Side-chain substitutions in a nanobody designed against ribosomal protein L19e

The target is 50S ribosomal protein L19e from a Micrarchaeota archaeon, or possibly one domain of it: MSLKTIKRLASKVLNVGKSHVKINDAKKASEALTTEDVKSLVSEGVITKEQKTGVGRGKAKFKQARKKLGRRVGPGSARGKKYSIVSRKTRWITKVRGQRKLLTSITPSLVPGARKKLYTMIKGGAFTSKKNMLNYVNENKLTK

The starting binder is a nanobody (VHH): EVQLVESGGGLVQAGGSLRLSCVASGITIEGYVLAWYRQPPGNERDWVATIYDDVGLYADSVKGRFTVSRDNAKNTLYLQMNSLEPEDTATYYCWDSKYNIWGQGTLVTVSS

Co-folded model of the target and the binder:
Amino acid sequence: MSLKTIKRLASKVLNVGKSHVKINDAKKASEALTTEDVKSLVSEGVITKEQKTGVGRGKAKFKQARKKLGRRVGPGSARGKKYSIVSRKTRWITKVRGQRKLLTSITPSLVPGARKKLYTMIKGGAFTSKKNMLNYVNENKLTK
Amino acid sequence: EVQLVESGGGLVQAGGSLRLSCVASGITIEGYVLAWYRQPPGNERDWVATIYDDVGLYADSVKGRFTVSRDNAKNTLYLQMNSLEPEDTATYYCWDSKYNIWGQGTLVTVSS
């Protein structure tokens, strides 16, 4: 796995930007295959967050005081920000990976050729859910 | 320690019914694919049924006669076997997809 990919996964695990991710052992870090491997490396101290200091805080303190008084409450602080971070592509990738995991688990139950057919259909967005995929398998008699 | 333990096997006449149980310990079965397999005497292990959530998949040889189900509160997988035939004679195993583990099996013998 590339160090670029490892830094991206670690930035999500540590909840910091990629520029704040420090890799203390690049060879060990590059051997990671999964997000769980990256979490393990963080626990071992192979990947750490590097905290930068020295930003000015005067304006931020003034804004925080006014927020506590309720005078600077904007619509953006109340809603929607969570979903603006999770892109349509990210939601689609999560859906596809879940369906592929289910496909792998049921592959021993499928007739020859069905795995390839279902895999292609998952990539093409044919199934709304894992259960929808299983219903398709039943309706089309894809089990042995 | 993760374990699957099957029970409910025995001797039954053709046309009869049995319900097999597979109790899981050390894991929660909710959210995972679980399956029943069987190994007839002198033969390889064959797939019987698979369950994810509340949706079951069945081998053609058992469809309409067998029903797979689960009780998440009891952490137990079930196989209801109706209209049993002598060719259903086998050791029945449960299988867990998360850890790829098998139970020790429960013997079902169907006599004519």

The site comprises two helical stretches of the target, Leu102 to Ser109 and Lys130 to Asn138, and the loop residues Thr143 and Lys144. The nanobody, numbered sequentially along its chain, meets it mostly through its second complementarity-determining region (CDR2). Binder Tyr52, Val55 and Leu57 cover a nonpolar patch that includes target Leu102, Ile106, Leu134 and Val137, while binder Asp53 and Asp54 pair with target Lys131. Every structure and effect on binding described here is a computed prediction, presumably a reasonable guess but never a measurement.

Each variant is compared with the parent sequence, meaning the best design so far.

Variant 1. Changing valine 33 to histidine gives a design that ranks worse than the parent sequence. Val33, in CDR1, rests against target Ser105. The variant cannot be placed reliably on the target, so the contacts of histidine are unknown. One reasonable inference is that its ring fits less easily here than a compact, branched side chain. Valine stays.

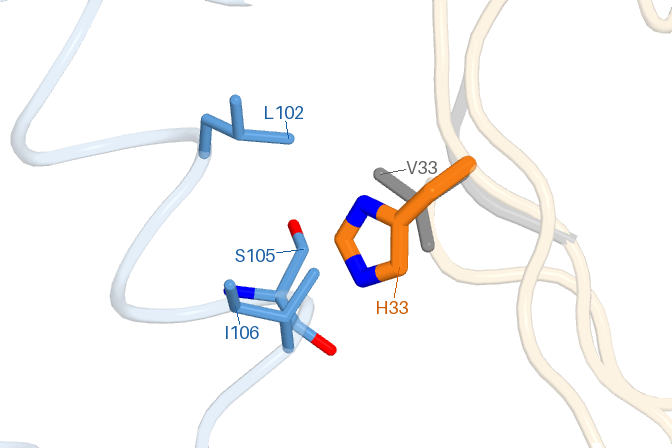
Valine 33 to histidine, overlaid on the parent pose, with the old side chain gray, the new one orange, and target Leu102, Ser105 and Ile106 blue. Here and below, any dashes link polar atoms that lie close in one sampled model; the discussion ignores those that don't recur across predictions.

Variant 2. Valine 33 to phenylalanine, aspartate 54 to lysine and serine 97 to threonine together score far below the parent sequence. In the parent, Val33 lies against target Ser105, Ser97 of CDR3 only grazes that residue, and Asp54 forms a salt bridge with target Lys131. No dependable complex emerges for the variant. Added bulk at 33 and a positive charge facing Lys131 are both plausible liabilities, but their effects cannot be separated. None of the substitutions is kept.

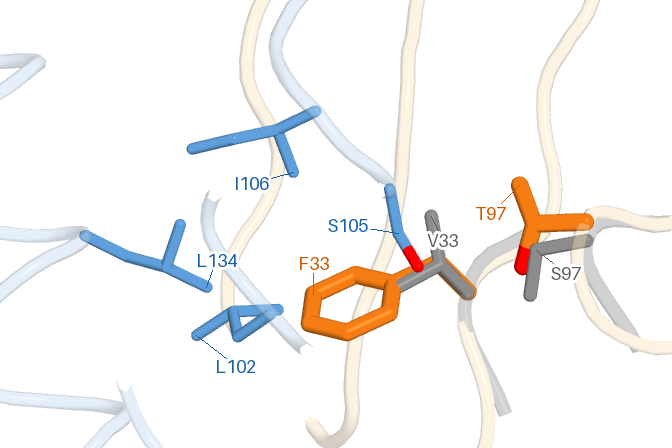
Valine 33 to phenylalanine and serine 97 to threonine, overlaid on the parent pose near target Leu102, Ser105, Ile106 and Leu134.

Variant 3. With glycine 56 to serine, the design ranks far worse. The backbone of Gly56 hydrogen-bonds to target Asn138, whereas the position of the serine variant is uncertain. Glycine can adopt backbone angles that are unfavorable for other residues, and CDR2 may need that freedom to present this bond. Glycine is retained.

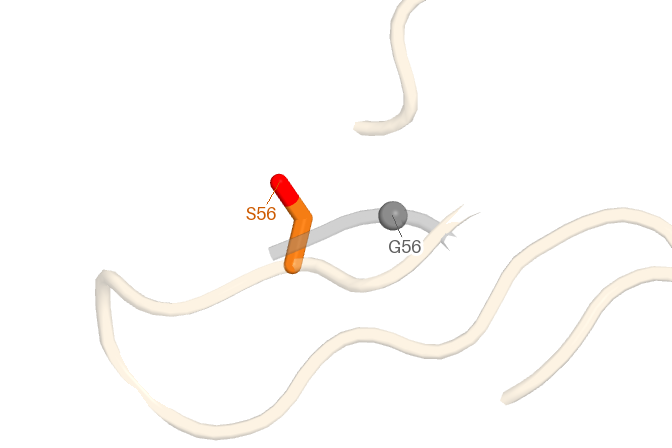
Glycine 56 to serine, with no target residue near enough to be drawn.

Variant 4. The pair tyrosine 52 to asparagine and leucine 57 to lysine underperforms heavily in silico. Tyr52 ordinarily lies against target Leu102, Lys130 and Leu134, and Leu57 against Ile106, Leu134, Val137 and Thr143. The new contacts cannot be assigned. A short amide and a charged chain probably cover this largely nonpolar surface poorly, although either might account for most of the loss. Both are discarded.

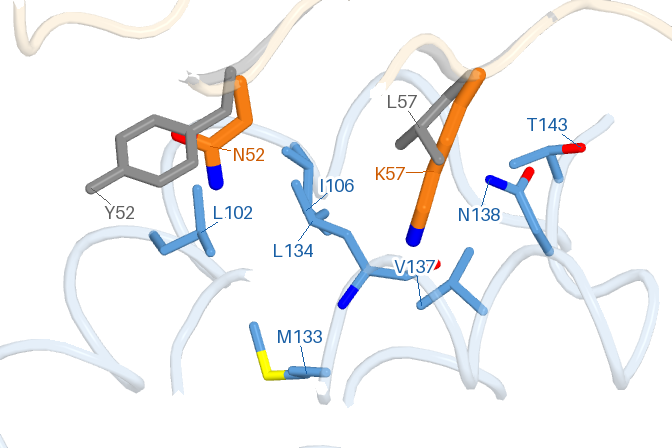
Leucine 57 to lysine and tyrosine 52 to asparagine, overlaid on the parent pose among target residues including Leu102, Ile106, Leu134 and Val137.

Variant 5. Combining valine 55 to isoleucine with alanine 59 to glutamine yields a design that scores above the parent sequence. Ile55 touches target Lys131 and Leu134, as valine did, and Gln59, like alanine, only brushes target Lys144. The extra carbon of isoleucine may fit more snugly against the leucine and the hydrocarbon stem of the lysine. However, the contact partners are unchanged and do not show which substitution helps. Both enter the parent sequence.

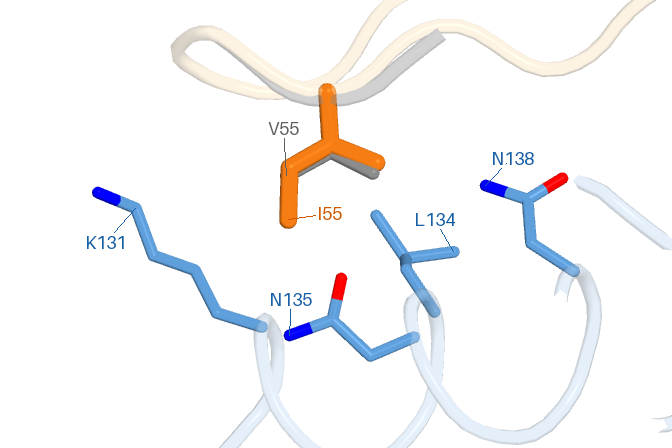
Valine 55 to isoleucine, beside target Lys131, Leu134, Asn135 and Asn138.

Variant 6. Aspartate 53 to asparagine ranks worse than the new parent sequence. Asp53 both leans on target Lys131 and forms a salt bridge with it, whereas Asn53 makes no persistent contact with the target. The two side chains are nearly the same size and shape, so the comparison points to the negative charge as the useful feature, even with Asp54 next door. Aspartate remains.

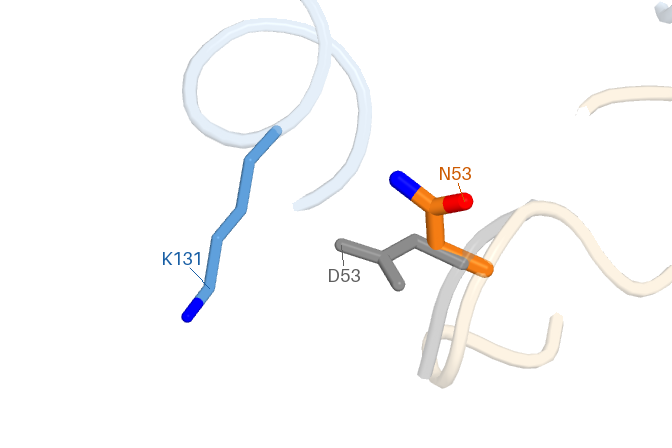
Aspartate 53 to asparagine, shown with target Lys131.

Variant 7. A design carrying threonine 50 to alanine, tyrosine 52 to glutamate and aspartate 53 to glycine scores far below the parent sequence. These CDR2 substitutions remove the hydroxyl that bonds to target Ser109, the ring that covers Leu102, Lys130 and Leu134, and a carboxylate paired with Lys131. The variant has no trustworthy placement. With several kinds of interaction disturbed at once, the loss cannot be traced to any one, and the parent stands.

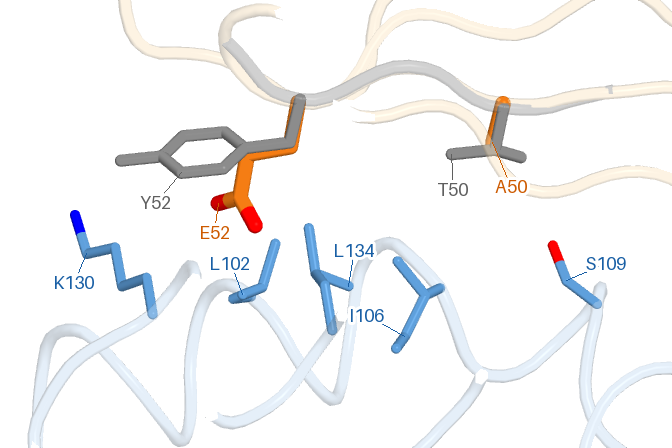
Tyrosine 52 to glutamate and threonine 50 to alanine, overlaid on the parent pose near target Leu102, Ile106, Ser109, Lys130 and Leu134.

Variant 8. On its own, leucine 57 to glycine underperforms by a wide margin in silico. It deletes the side chain that sits among target Ile106, Leu134, Val137 and Thr143, and the arrangement of the complex becomes uncertain. Lost hydrophobic packing is the likely cause, perhaps compounded by a more flexible backbone. Leucine is kept.

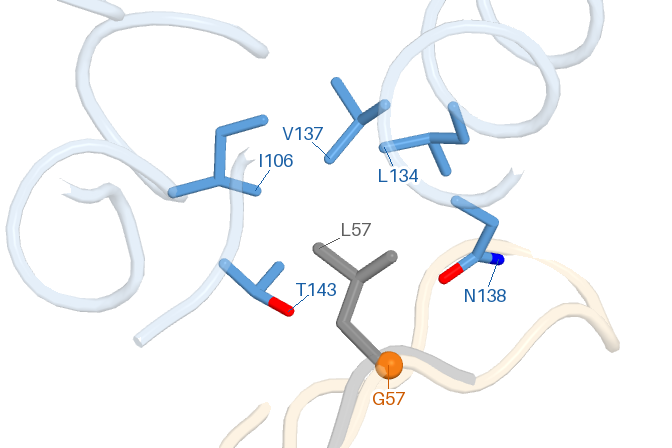
Leucine 57 to glycine, overlaid on the parent pose with target Ile106, Leu134, Val137, Asn138 and Thr143.

Variant 9. The substitution valine 33 to threonine outperforms the parent sequence in silico. Thr33 still rests against target Ser105 and now hydrogen-bonds to it as well. Threonine has almost the shape of valine, with a hydroxyl in place of one methyl group, so it appears to supply a polar partner for the serine without demanding more room. Thr33 is carried forward.

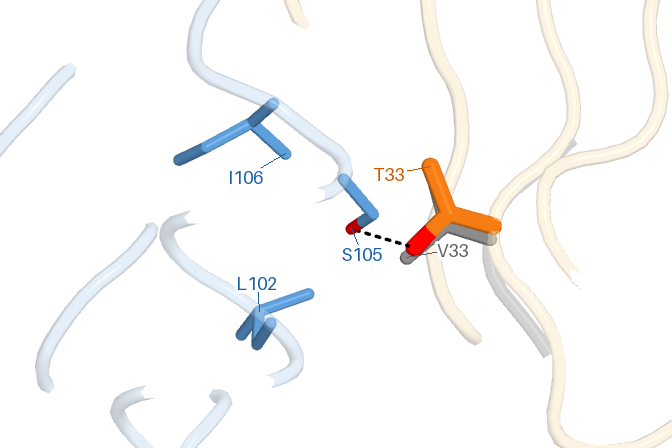
Valine 33 to threonine, beside target Leu102, Ser105 and Ile106.

Variant 10. Tyrosine 52 to tryptophan, made together with lysine 98 to glutamate, ranks far worse. In the parent, Tyr52 contacts target Leu102, Lys130 and Leu134, while Lys98 of CDR3 has no lasting contact with the target. The variant enlarges an interface ring and reverses a charge, and it yields no reliable complex. The contacts do not reveal which change is responsible, and the pair is dropped.

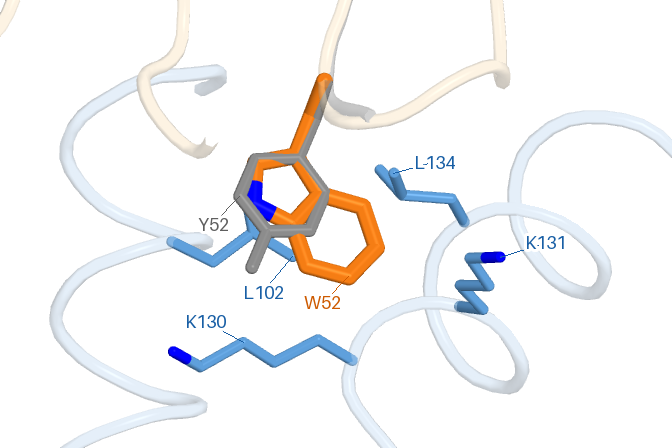
Tyrosine 52 to tryptophan, overlaid on the parent pose with target Leu102, Lys130, Lys131 and Leu134.

Variant 11. With threonine 33 to glutamine and aspartate 54 to tryptophan, the design scores far below the parent sequence. It gives up the hydroxyl bonded to target Ser105 and a charge paired with target Lys131. Where the replacements lie is unresolved. Glutamine may be too long for position 33, and tryptophan cannot form a salt bridge, so either could contribute. Neither is adopted.

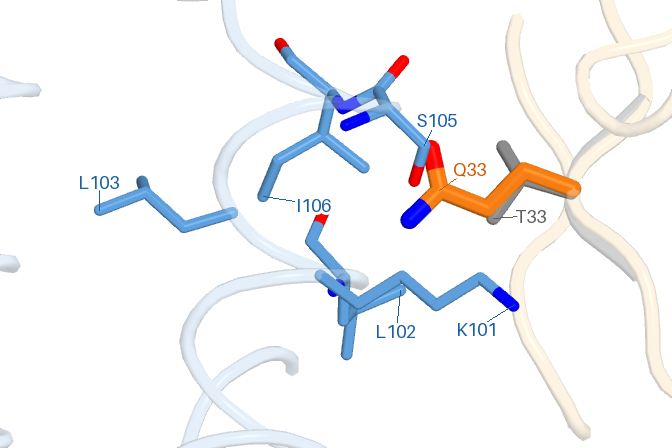
Threonine 33 to glutamine, overlaid on the parent pose near target Lys101, Leu102, Leu103, Ser105 and Ile106.

Variant 12. Changing leucine 57 to glutamine makes the design rank far worse. In the current parent sequence, Leu57 nestles against target Ile106, Val137 and Thr143, but the glutamine variant cannot be positioned with confidence. Glutamine preserves much of the bulk that glycine lacked, which suggests that this position needs nonpolar character as well as volume. Leucine again stays.

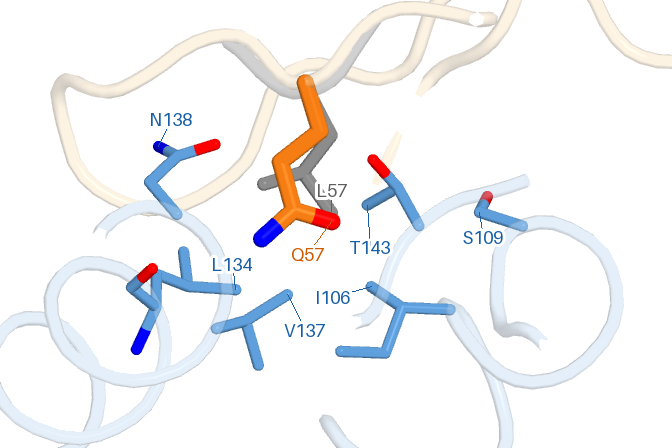
Leucine 57 to glutamine, overlaid on the parent pose among target residues including Ile106, Leu134, Val137 and Thr143.

Variant 13. Together, tyrosine 52 to arginine and leucine 57 to tyrosine underperform greatly in silico. Arginine brings a charge to the position facing target Leu102, Lys130 and Leu134, and tyrosine brings a broad ring to the one facing Ile106, Val137 and Thr143. Repulsion from Lys130 and crowding at 57 are possible explanations, but without a credible structure both remain conjecture. The parent sequence is unchanged.

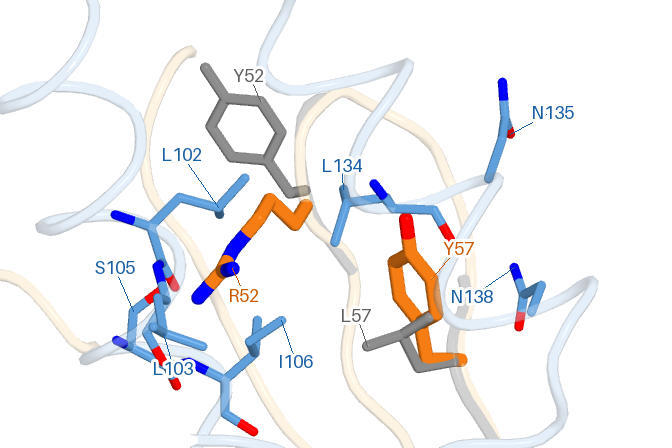
Leucine 57 to tyrosine and tyrosine 52 to arginine, overlaid on the parent pose among target residues including Leu102, Ile106, Leu134 and Asn138.

Variant 14. Threonine 50 to isoleucine, combined with isoleucine 55 to tyrosine, scores below the parent sequence. Position 50 exchanges its hydrogen bond to target Ser109 for packing against Ile106. Tyr55 keeps contact with target Leu134, leaves Lys131, and reaches Asn135 and Asn138, hydrogen-bonding to Asn135. Elsewhere, the binder's framework residue Trp47 loses its hydrogen bond to Ser109, Gly56 loses its backbone bond to Asn138, and Leu57 parts from Thr143. The new contacts apparently fail to repay these losses, showing why unchanged residues also deserve inspection. Neither substitution is retained.

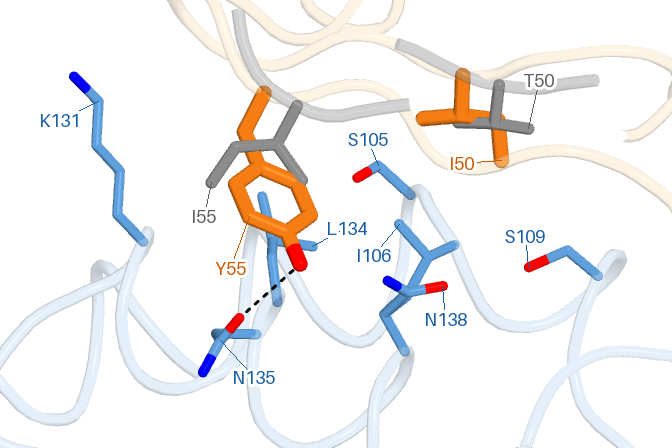
Isoleucine 55 to tyrosine and threonine 50 to isoleucine, with target residues including Ile106, Ser109, Lys131, Leu134, Asn135 and Asn138.

Variant 15. A design with tyrosine 32 to isoleucine, tyrosine 52 to tryptophan and glutamine 59 to alanine ranks better than the parent sequence. Trp52 keeps the contacts with target Leu102, Lys130 and Leu134 and extends to Lys131, while binder Ser97 now settles against target Ser105. Position 32, in CDR1, has no stable target contact before or after, and position 59 still only skims Lys144. Broader coverage by the tryptophan ring is an attractive explanation, but it is not tested alone. Trp52 also appeared in variant 10, so the accompanying substitutions evidently matter. All three changes are kept.

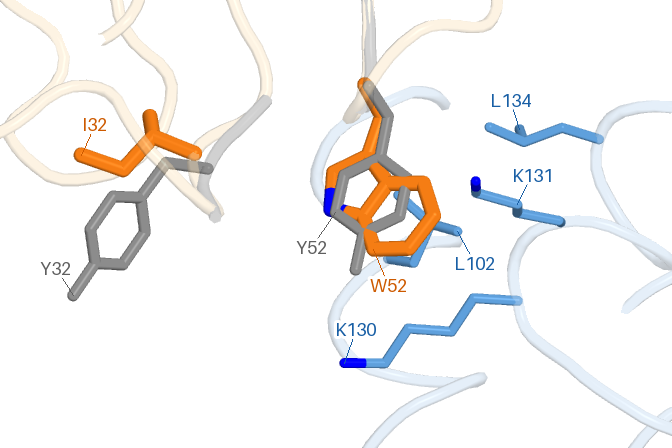
Tyrosine 52 to tryptophan and tyrosine 32 to isoleucine, shown with target Leu102, Lys130, Lys131 and Leu134.

The best design overall is variant 15: EVQLVESGGGLVQAGGSLRLSCVASGITIEGITLAWYRQPPGNERDWVATIWDDIGLYADSVKGRFTVSRDNAKNTLYLQMNSLEPEDTATYYCWDSKYNIWGQGTLVTVSS

It ranks far better than the starting nanobody, and its interface is predicted with confidence. It differs from the start by Ile32, Thr33, Trp52 and Ile55, position 59 having returned to alanine.

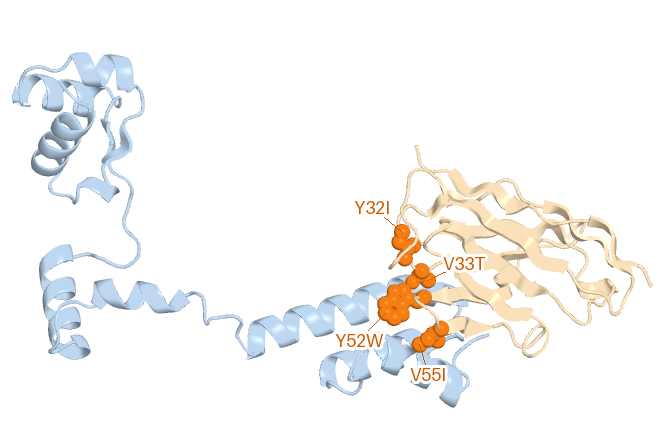
The whole final complex, with the target pale blue, the binder pale orange and the side chains that differ from the start as orange spheres.

Against this target, the predictions favor an interface carried by CDR2 and built around nonpolar side chains. These are a large aromatic at 52 over target Leu102 and Leu134, a branched aliphatic residue at 55 against Lys131 and Leu134, and leucine at 57 against Ile106, Val137 and Thr143. Around them, the favored design has aspartates at 53 and 54 facing target Lys131, a compact threonine at 33 for Ser105, and Trp47 and Thr50 bonded to Ser109. The backbones of binder Gly56, Tyr58 and Asp60 add hydrogen bonds to target Asn138, Thr143 and Lys144, respectively.

Single substitutions argue against removing the side chain at 57 or making it polar, replacing Gly56 even with serine, neutralizing Asp53, or placing histidine at 33. Less directly, the combined variants disfavor other large residues at 33, polar or charged nonaromatic residues at 52, and loss of the hydroxyl at 50 or the negative charge at 54. At the contact positions, predicted binding is best served by substitutions that preserve the shape or character of a side chain while modestly extending what it can touch or bond to.